The target is a polymerase beta nucleotidyltransferase domain-containing protein from Candidatus Yanofskybacteria, possibly a single domain of it: MVEQDIQKITDTIIEKFKPERIMLFGSRAWGSPNKDSDIDLFIVKDDRKKNTREMAIDLERILSDRDIPLDILVYKPEQITKRLAVNDQFIAKIWRDGKILYERQ

The starting design is an 83-residue minibinder: SSEEEEEERREEEIRRELKEFAREILELARKYGADEEIAEVLEDIMEEVDMVSPKHFPHIWEYLNDLMVQVRRAKEEAEREEQ

This is the structural model for those sequences.
């Protein structure tokens, strides 16, 4: 199954990007995926030096050697807090219903 | 291929339209004193639009419309206070 690919991707992100949390969302978390479905990842990192665009570029480099279709969203914790405060329903659904693949203690 | 080039062109056009709409809402939010978090989220969205897959464009449109509703309510309250 694709579960081993998700685990390998998660481990790579943990090692090289060092995020606070990785969540799975979309069809593989709450839908009916097929073999061609994206792996949809929602990544949280509290980076005090890099903005979101710089973080996305870092992730693209880290994950560049894959043939698996990935959809990656990356946010800082304070961005998520603000989105929830103004009722962003897309972020709220991920935060509520997404599957936690990794969370730093 | 020319189909791929046309699709990329449409995607860039949609990204521009999303940013223009977000900027419009931001200007109104500041003018009528909407919550500061709305302005901060709109600035984040304008950056986000350049980075996300086109599959996210529809929910970004929906969310921007929701923010515009909130900003219009602030405008209406400001106009009543001027009576």
């Amino acid at each position: 199954m694709v579960e081993q690919d998700i685990q390998k991707i998660t481990d790579t992100i943990i090692e090289k990007f060092k995020p606070e949390r990785i969540m799975l969302f979309g069809s593989r978390a709450w839908g009916s995926p097929n073999k061609d479905s994206d792996i949809d990842l929602f990544i949280v990192k509290d980076d005090r030096k890099k903005n979101t665009r710089e973080m996305a570029i870092d992730l693209e480099r880290i994950l560049s050697d894959r043939d698996i279709p990935l959809d990656i969203l990356v946010y800082k914790p304070e961005q998520i807090t603000k989105r929830l405060a103004v009722n962003d329903q897309f972020i709220a659904k991920i935060w509520r219903d997404g599957k936690i693949l990794y969370e730093r203690q | 291929s020319s189909e791929e080039e046309e699709e990329e062109r449409r995607e860039e056009e949609i990204r521009r339209e999303l940013k223009e709409f977000a900027r419009e809402i931001l200007e109104l939010a500041r003018k009528y004193g909407a919550d500061e978090e709305i302005a901060e989220v709109l600035e984040d969205i304008m950056e986000e639009v350049d980075m996300v897959s086109p599959k996210h464009f529809p929910h970004i449109w929906e969310y921007l419309n929701d923010l515009m509703v909130q900003v219009r309510r602030a405008k209406e309250e400001a106009e009543r206070e001027e009576q």

The site on the target includes a helix bearing Gln79, Lys82, Arg83 and Val86, with Asp88 and Phe90 just beyond. It also takes in the acidic Asp38, Asp40 and Asp71, the neighbouring Phe25, Leu73 and Tyr75, and the stretch from Asn51 to Ile57. The binder meets it mainly through its second and third helices.

All structures and changes in binding described here come from computation, not experiment. Each mutant is compared with the parent, meaning the best design so far, and mutated positions always belong to the binder.

## Ile38 to Leu, Asp50 to Val

This pair of mutations in helix 2 is predicted to diminish binding. Leu38 sits more firmly against the target's Val86 than Ile did, while position 50 only grazes the target's Arg53 with either side chain. The binder's Met51 and Val52 lose their packing against the target's Thr52 and Leu73, which may outweigh the gain.

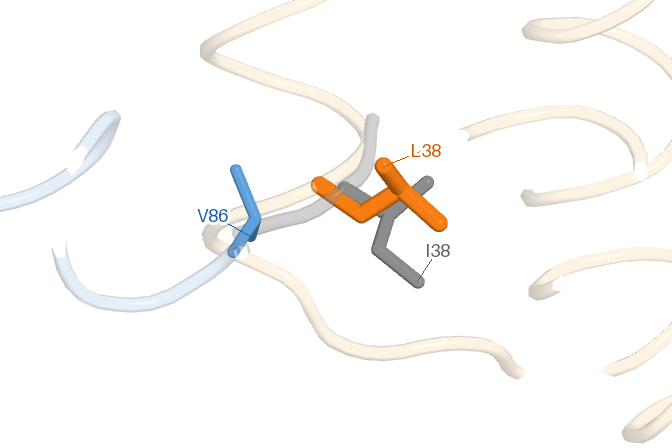
Ile38 to Leu beside the target's Val86, with the old side chain gray, the new one orange and the target's residues blue. These views use one predicted model apiece and draw its polar contacts as dashes; some don't hold up in repeat predictions, and the text doesn't count them.

## Ile45 to Asp

With Asp replacing Ile45 in helix 2, predicted binding is improved. Ile hardly reaches the target's Arg83, whereas Asp forms a salt bridge with it. A carboxylate probably suits this positive neighbour better than a hydrocarbon that finds little to rest on. Nearby, the binder's Glu48 shifts from the target's Tyr75 to Thr52. This mutant becomes the parent.

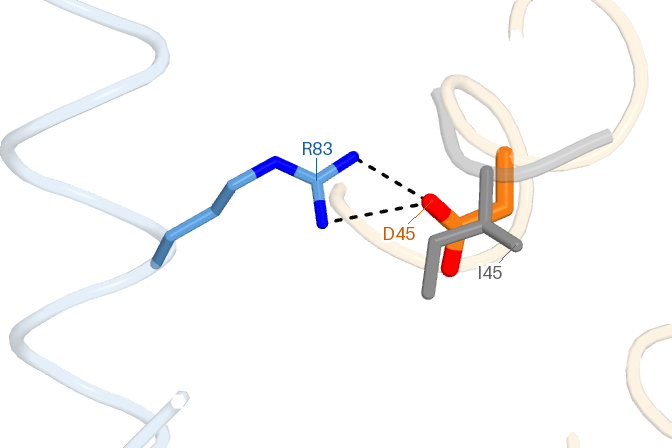
Ile45 to Asp, shown with the target's Arg83.

## Val41 to Glu

Changing Val41 to Glu, one helical turn away, is predicted to diminish binding sharply. Val nestles among the target's Lys82, Arg83 and Val86. Glu gains a salt bridge to Arg83 but gives up the other contacts, and the binder's Ile38 also leaves Val86. The likely lesson is that this spot needs nonpolar packing, and a salt bridge cannot pay for its loss.

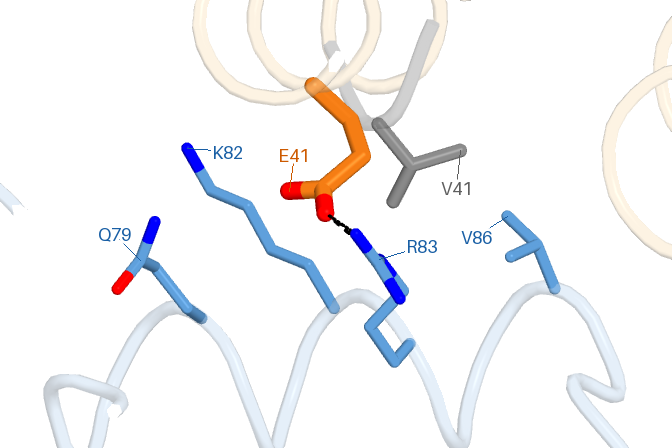
Val41 to Glu among the target's Gln79, Lys82, Arg83 and Val86.

## Glu37 to Gln, Leu67 to His

The mutant carrying Gln37 and His67 underperforms badly in silico. In helix 2, Gln37 stays as loosely engaged as Glu was. In helix 3, His67 still lies against the target's Val86, but the binder's Gln70 loses its hydrogen bond to that residue's backbone. A polar ring may be a poor substitute for Leu here, though neither mutation is tested alone.

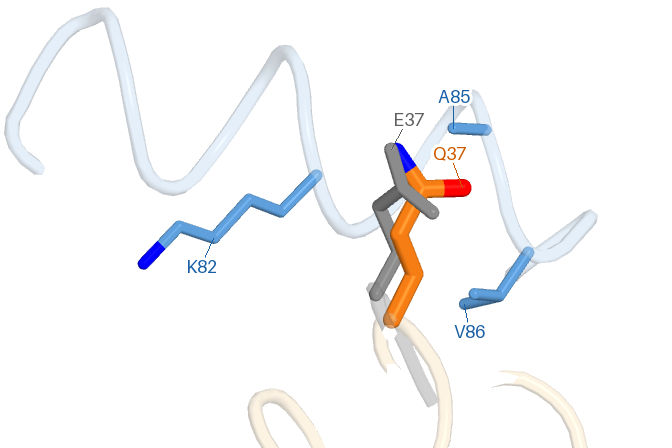
Glu37 to Gln near the target's Lys82, Ala85 and Val86.

## Asp45 to Val, Lys55 to Leu

Predicted binding is greatly reduced when Asp45 becomes Val and Lys55 becomes Leu. Val45 cannot keep the salt bridge to the target's Arg83. Lys55, in helix 3, pairs with the target's Asp38, Asp40 and Asp71, whereas Leu merely brushes Asp38. Both mutations strip a charged patch of its partner, so both plausibly contribute.

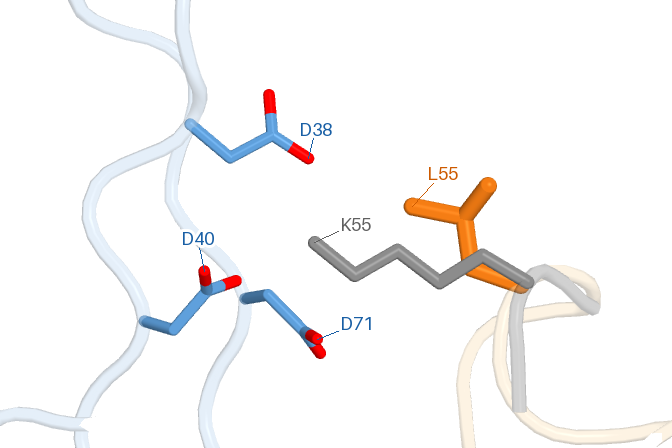
Lys55 to Leu facing the target's Asp38, Asp40 and Asp71.

## Asp44 to Asn, Glu48 to Asp

Although chemically conservative, these helix 2 mutations give a design that is far inferior by the score. The shorter Asp48 keeps the salt bridge to the target's Arg83 but no longer reaches Thr52 or Gln79. Asn44 removes a negative charge from the vicinity of the target's Lys82 and Arg83, which Asp44 only skimmed. Lost reach or lost charge could each matter.

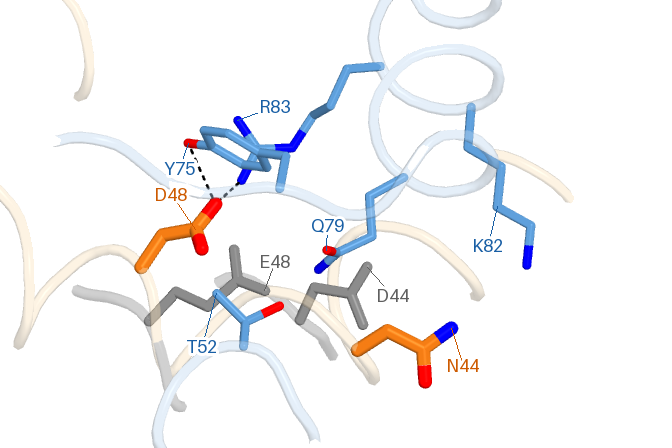
Glu48 to Asp and Asp44 to Asn, with the target's Thr52, Tyr75, Gln79, Lys82 and Arg83.

## Glu20 to Ala, Glu37 to Thr

Together, Ala20 and Thr37 are predicted to boost binding. Position 20, in helix 1, has no lasting contact with the target before or after. Thr37 settles against the target's Lys82 and Val86, where Glu made only glancing contact. A compact, branched side chain seems to fit this surface, although an indirect effect of helix-favoring Ala cannot be excluded. Both mutations are carried forward.

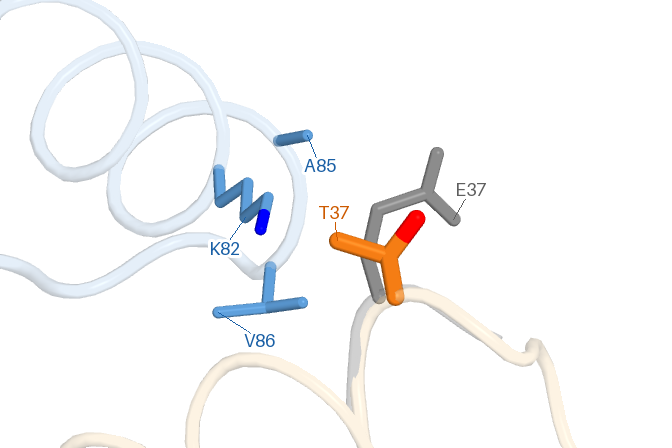
Glu37 to Thr beside the target's Lys82, Ala85 and Val86.

## Tyr63 to Glu

The mutant with Glu in place of Tyr63 outperforms the parent in silico. Tyr, in helix 3, leans on the target's Arg83 and Asp88. Glu forms a salt bridge with Arg83, at the price of sitting near the like charge of Asp88. The attraction may outweigh the repulsion, but other contacts move too: the binder's Asp44 and Glu48 gain hydrogen bonds to the target's Gln79 and Tyr75, respectively. This is the new parent.

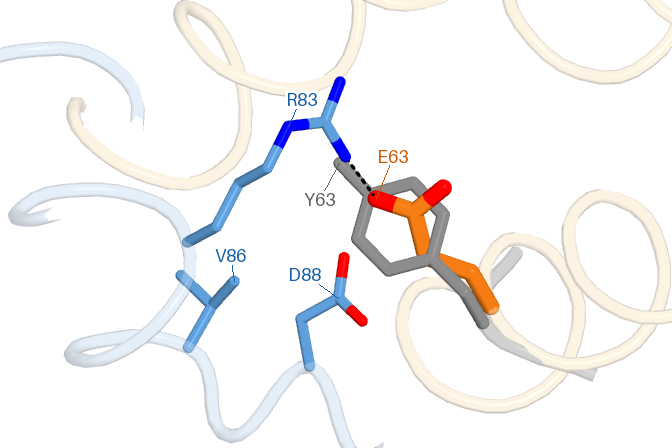
Tyr63 to Glu, with the target's Arg83, Val86 and Asp88.

## Gln70 to Met

Replacing Gln70 with Met in helix 3 leaves predicted binding essentially unchanged. A hydrogen bond to the backbone of the target's Val86 gives way to nonpolar contact with the same residue, apparently an even trade. The parent keeps Gln.

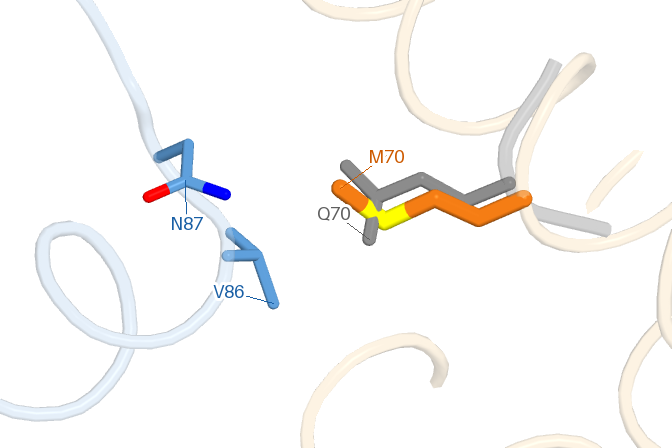
Gln70 to Met next to the target's Val86 and Asn87.

## Lys55 to Arg, Glu63 to His

This double mutant is about level with the parent by the score. Arg55 preserves the salt bridges to the target's Asp38, Asp40 and Asp71, consistent with positive charge being what counts there. His63 gives up the bridge to the target's Arg83 but hydrogen-bonds to Asp88, replacing a like-charge pairing, which may compensate. Neither mutation is kept.

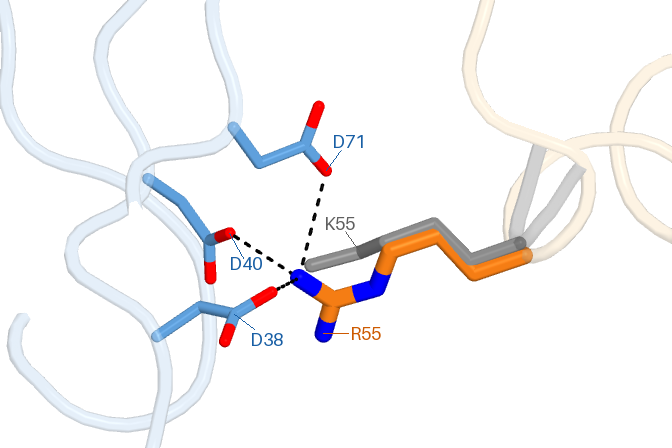
Lys55 to Arg facing the target's Asp38, Asp40 and Asp71.

## Glu79 to Leu

Leu in place of the binder's Glu79 makes no appreciable difference to predicted binding. This position lies late in helix 3, and neither side chain holds a contact with the target. The parent stands.

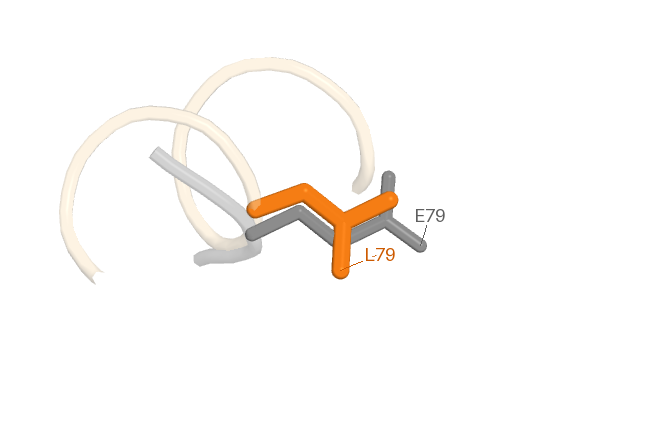
Glu79 to Leu, with no target residue near enough to be drawn.

## His56 to Lys

Swapping His56 for Lys in helix 3 yields a mutant that is inferior by the score. His fits against the target's Phe25, Asp71 and Leu73 and hydrogen-bonds to Asp71. Lys keeps the nonpolar neighbours, adds Phe90 and forms a salt bridge with Asp71, so the contacts alone hardly explain the drop. Perhaps a flat ring suits this partly hydrophobic spot better than a flexible, charged chain.

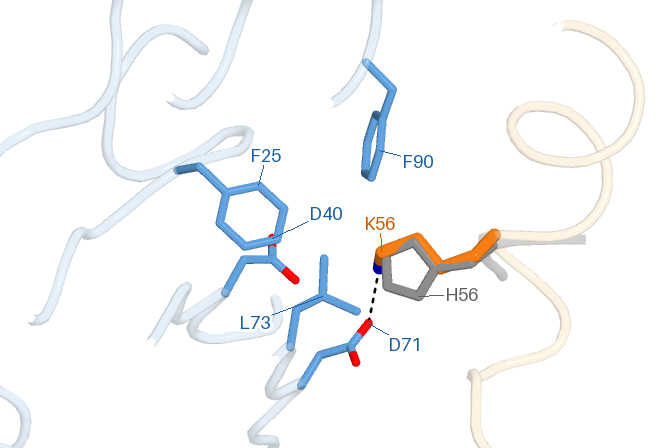
His56 to Lys among the target's Phe25, Asp40, Asp71, Leu73 and Phe90.

## Ser53 to Thr

Predicted binding holds steady when Ser53, in the loop between helices 2 and 3, becomes Thr. Both residues only skirt the target's Asp71, so the added methyl appears to find little to do. Ser is retained.

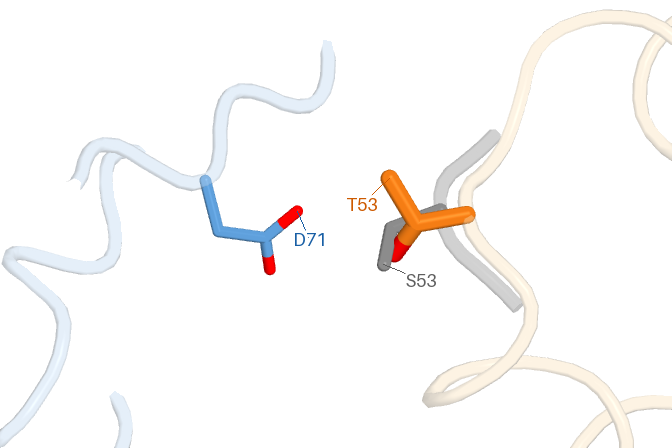
Ser53 to Thr near the target's Asp71.

## Glu47 to Trp

Trp at position 47 in helix 2 underperforms in silico. The parent's Glu hydrogen-bonds to the target's Asn51, while the large indole makes only slight contact with Arg53. A polar interaction seems to be lost with no useful packing in return.

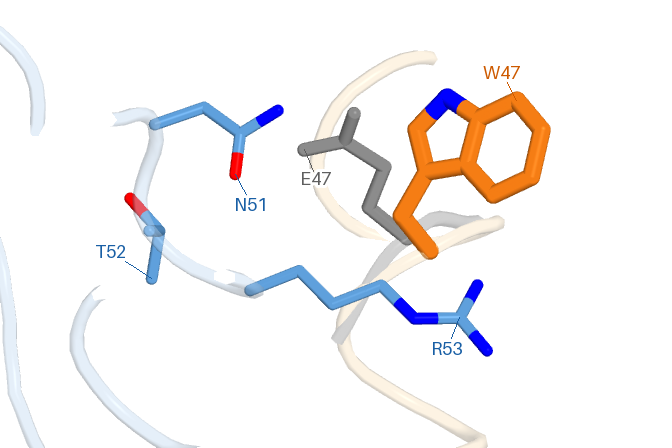
Glu47 to Trp, with the target's Asn51, Thr52 and Arg53.

## Glu48 to Leu

Mutating Glu48 to Leu is predicted neither to boost nor to diminish binding. Leu still rests on the target's Tyr75, but loses the hydrogen bond to it and the salt bridge to Arg83. Those polar contacts appear dispensable in this parent, perhaps because the binder's Asp45 and Glu63 already engage Arg83 and its Glu47 gains a bridge to Arg53. Glu48 stays.

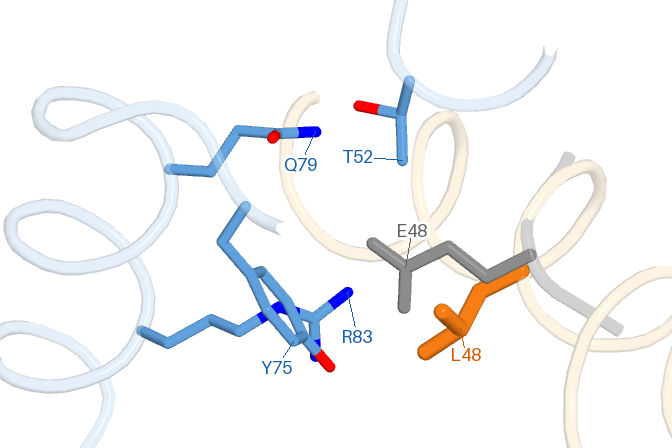
Glu48 to Leu, with the target's Thr52, Tyr75, Gln79 and Arg83.

## Glu48 to Ser, Glu63 to Leu

The combination of Ser48 and Leu63 performs much like the parent in silico. Each position loses its salt bridge to the target's Arg83, with Ser48 contacting Thr52 and Leu63 lying against Asp88. The binder's Asp44 now pairs with Arg83, suggesting that neighbouring acids can stand in for one another. The parent is unchanged.

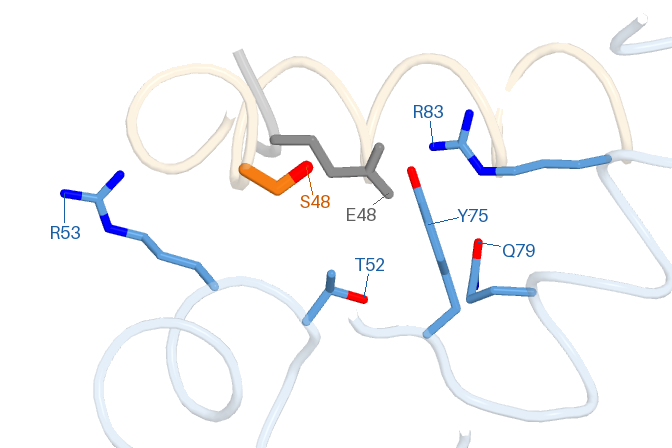
Glu48 to Ser, with the target's Thr52, Arg53, Tyr75, Gln79 and Arg83.

## Met51 to Phe, His59 to Ile

With Phe51 and Ile59, predicted binding stays about the same. At the end of helix 2, Phe spreads across the target's Thr52, Arg53 and Ala56, where Met engages only Arg53. In helix 3, Ile59 meets the target's Phe90 as His does. The broader contact brings no net gain, and neither mutation is adopted.

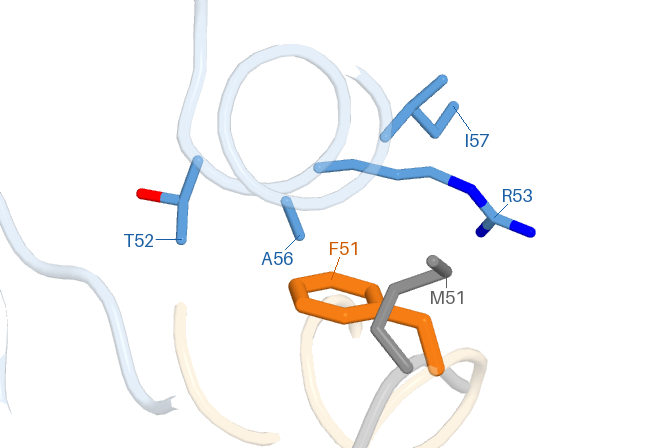
Met51 to Phe against the target's Thr52, Arg53, Ala56 and Ile57.

## Glu47 to Lys

Reversing the charge of Glu47 with Lys reduces predicted binding. The hydrogen bond to the target's Asn51 disappears, and Lys finds no stable partner. Since Trp also loses this bond and also falls short, the acid probably matters, both for Asn51 and as a complement to the target's nearby Arg53.

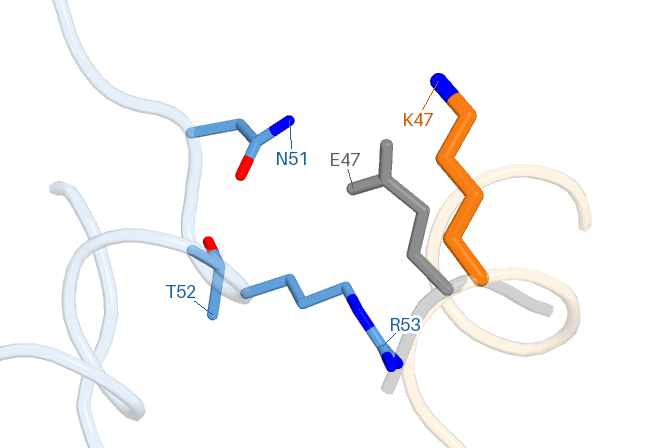
Glu47 to Lys near the target's Asn51, Thr52 and Arg53.

## Glu40 to Leu

Leu replacing Glu40 in helix 2 ties with the parent by the score. It remains against the target's Lys82 but forms no salt bridge, suggesting that this ion pair adds little over plain packing. Glu40 is retained.

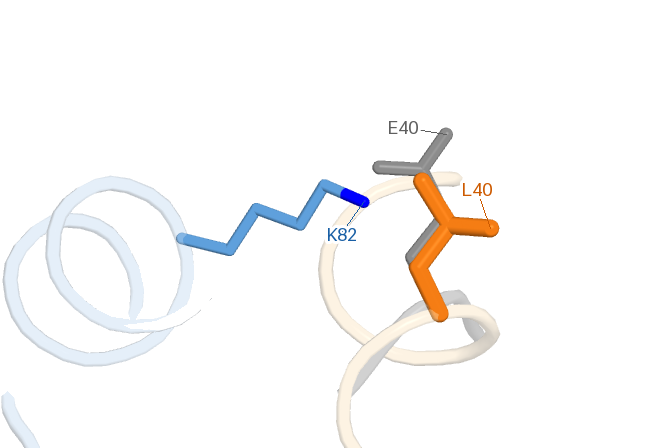
Glu40 to Leu beside the target's Lys82.

## The resulting design

The best design overall combines Glu20 to Ala, Glu37 to Thr, Ile45 to Asp and Tyr63 to Glu. It is far superior to the start by the score, and its interface is modelled with confidence.

Its sequence is: SSEEEEEERREEEIRRELKAFAREILELARKYGADETIAEVLEDDMEEVDMVSPKHFPHIWEELNDLMVQVRRAKEEAEREEQ

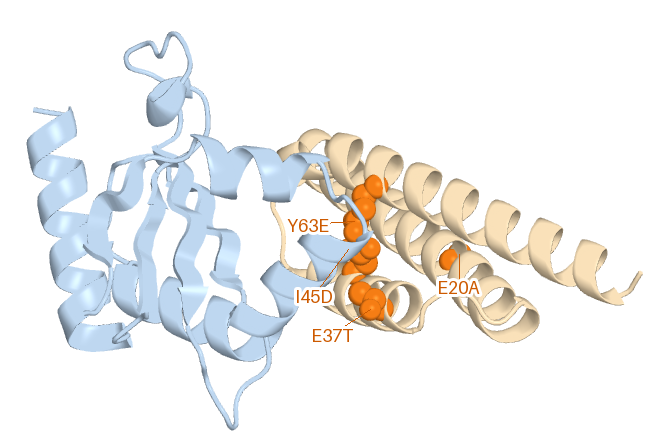
The final complex, with the target pale blue, the binder pale orange and the side chains that differ from the start as orange spheres.

## What this target wants

The predictions favor compact, uncharged side chains against the target's Lys82 and Val86. The binder's Val41 has the clearest support, while the cases for Thr37 and Leu67 rest on double mutants. Around the target's Arg83 they favor acids, with Asp45 and Glu63 each improving the computed result, though some of the acids there appear interchangeable. The target's Asp38, Asp40 and Asp71 seem to call for Lys or Arg at binder position 55. His is preferred over Lys at 56, and Glu at 47 suits the target's Asn51 and Arg53.

Binder positions 40, 53, 70 and 79 tolerate the substitutions tried, as do 51 and 59 when changed together, and 48 accepts Leu. The predictions argue against Glu at 41, Lys at 56, and Trp or Lys at 47. They also disfavor pairing Asn44 with Asp48, Gln37 with His67, Leu38 with Val50, and Val45 with Leu55. A new salt bridge is favored where it replaces a weak contact, as at 45, but not where it disrupts a close nonpolar fit, as at 41.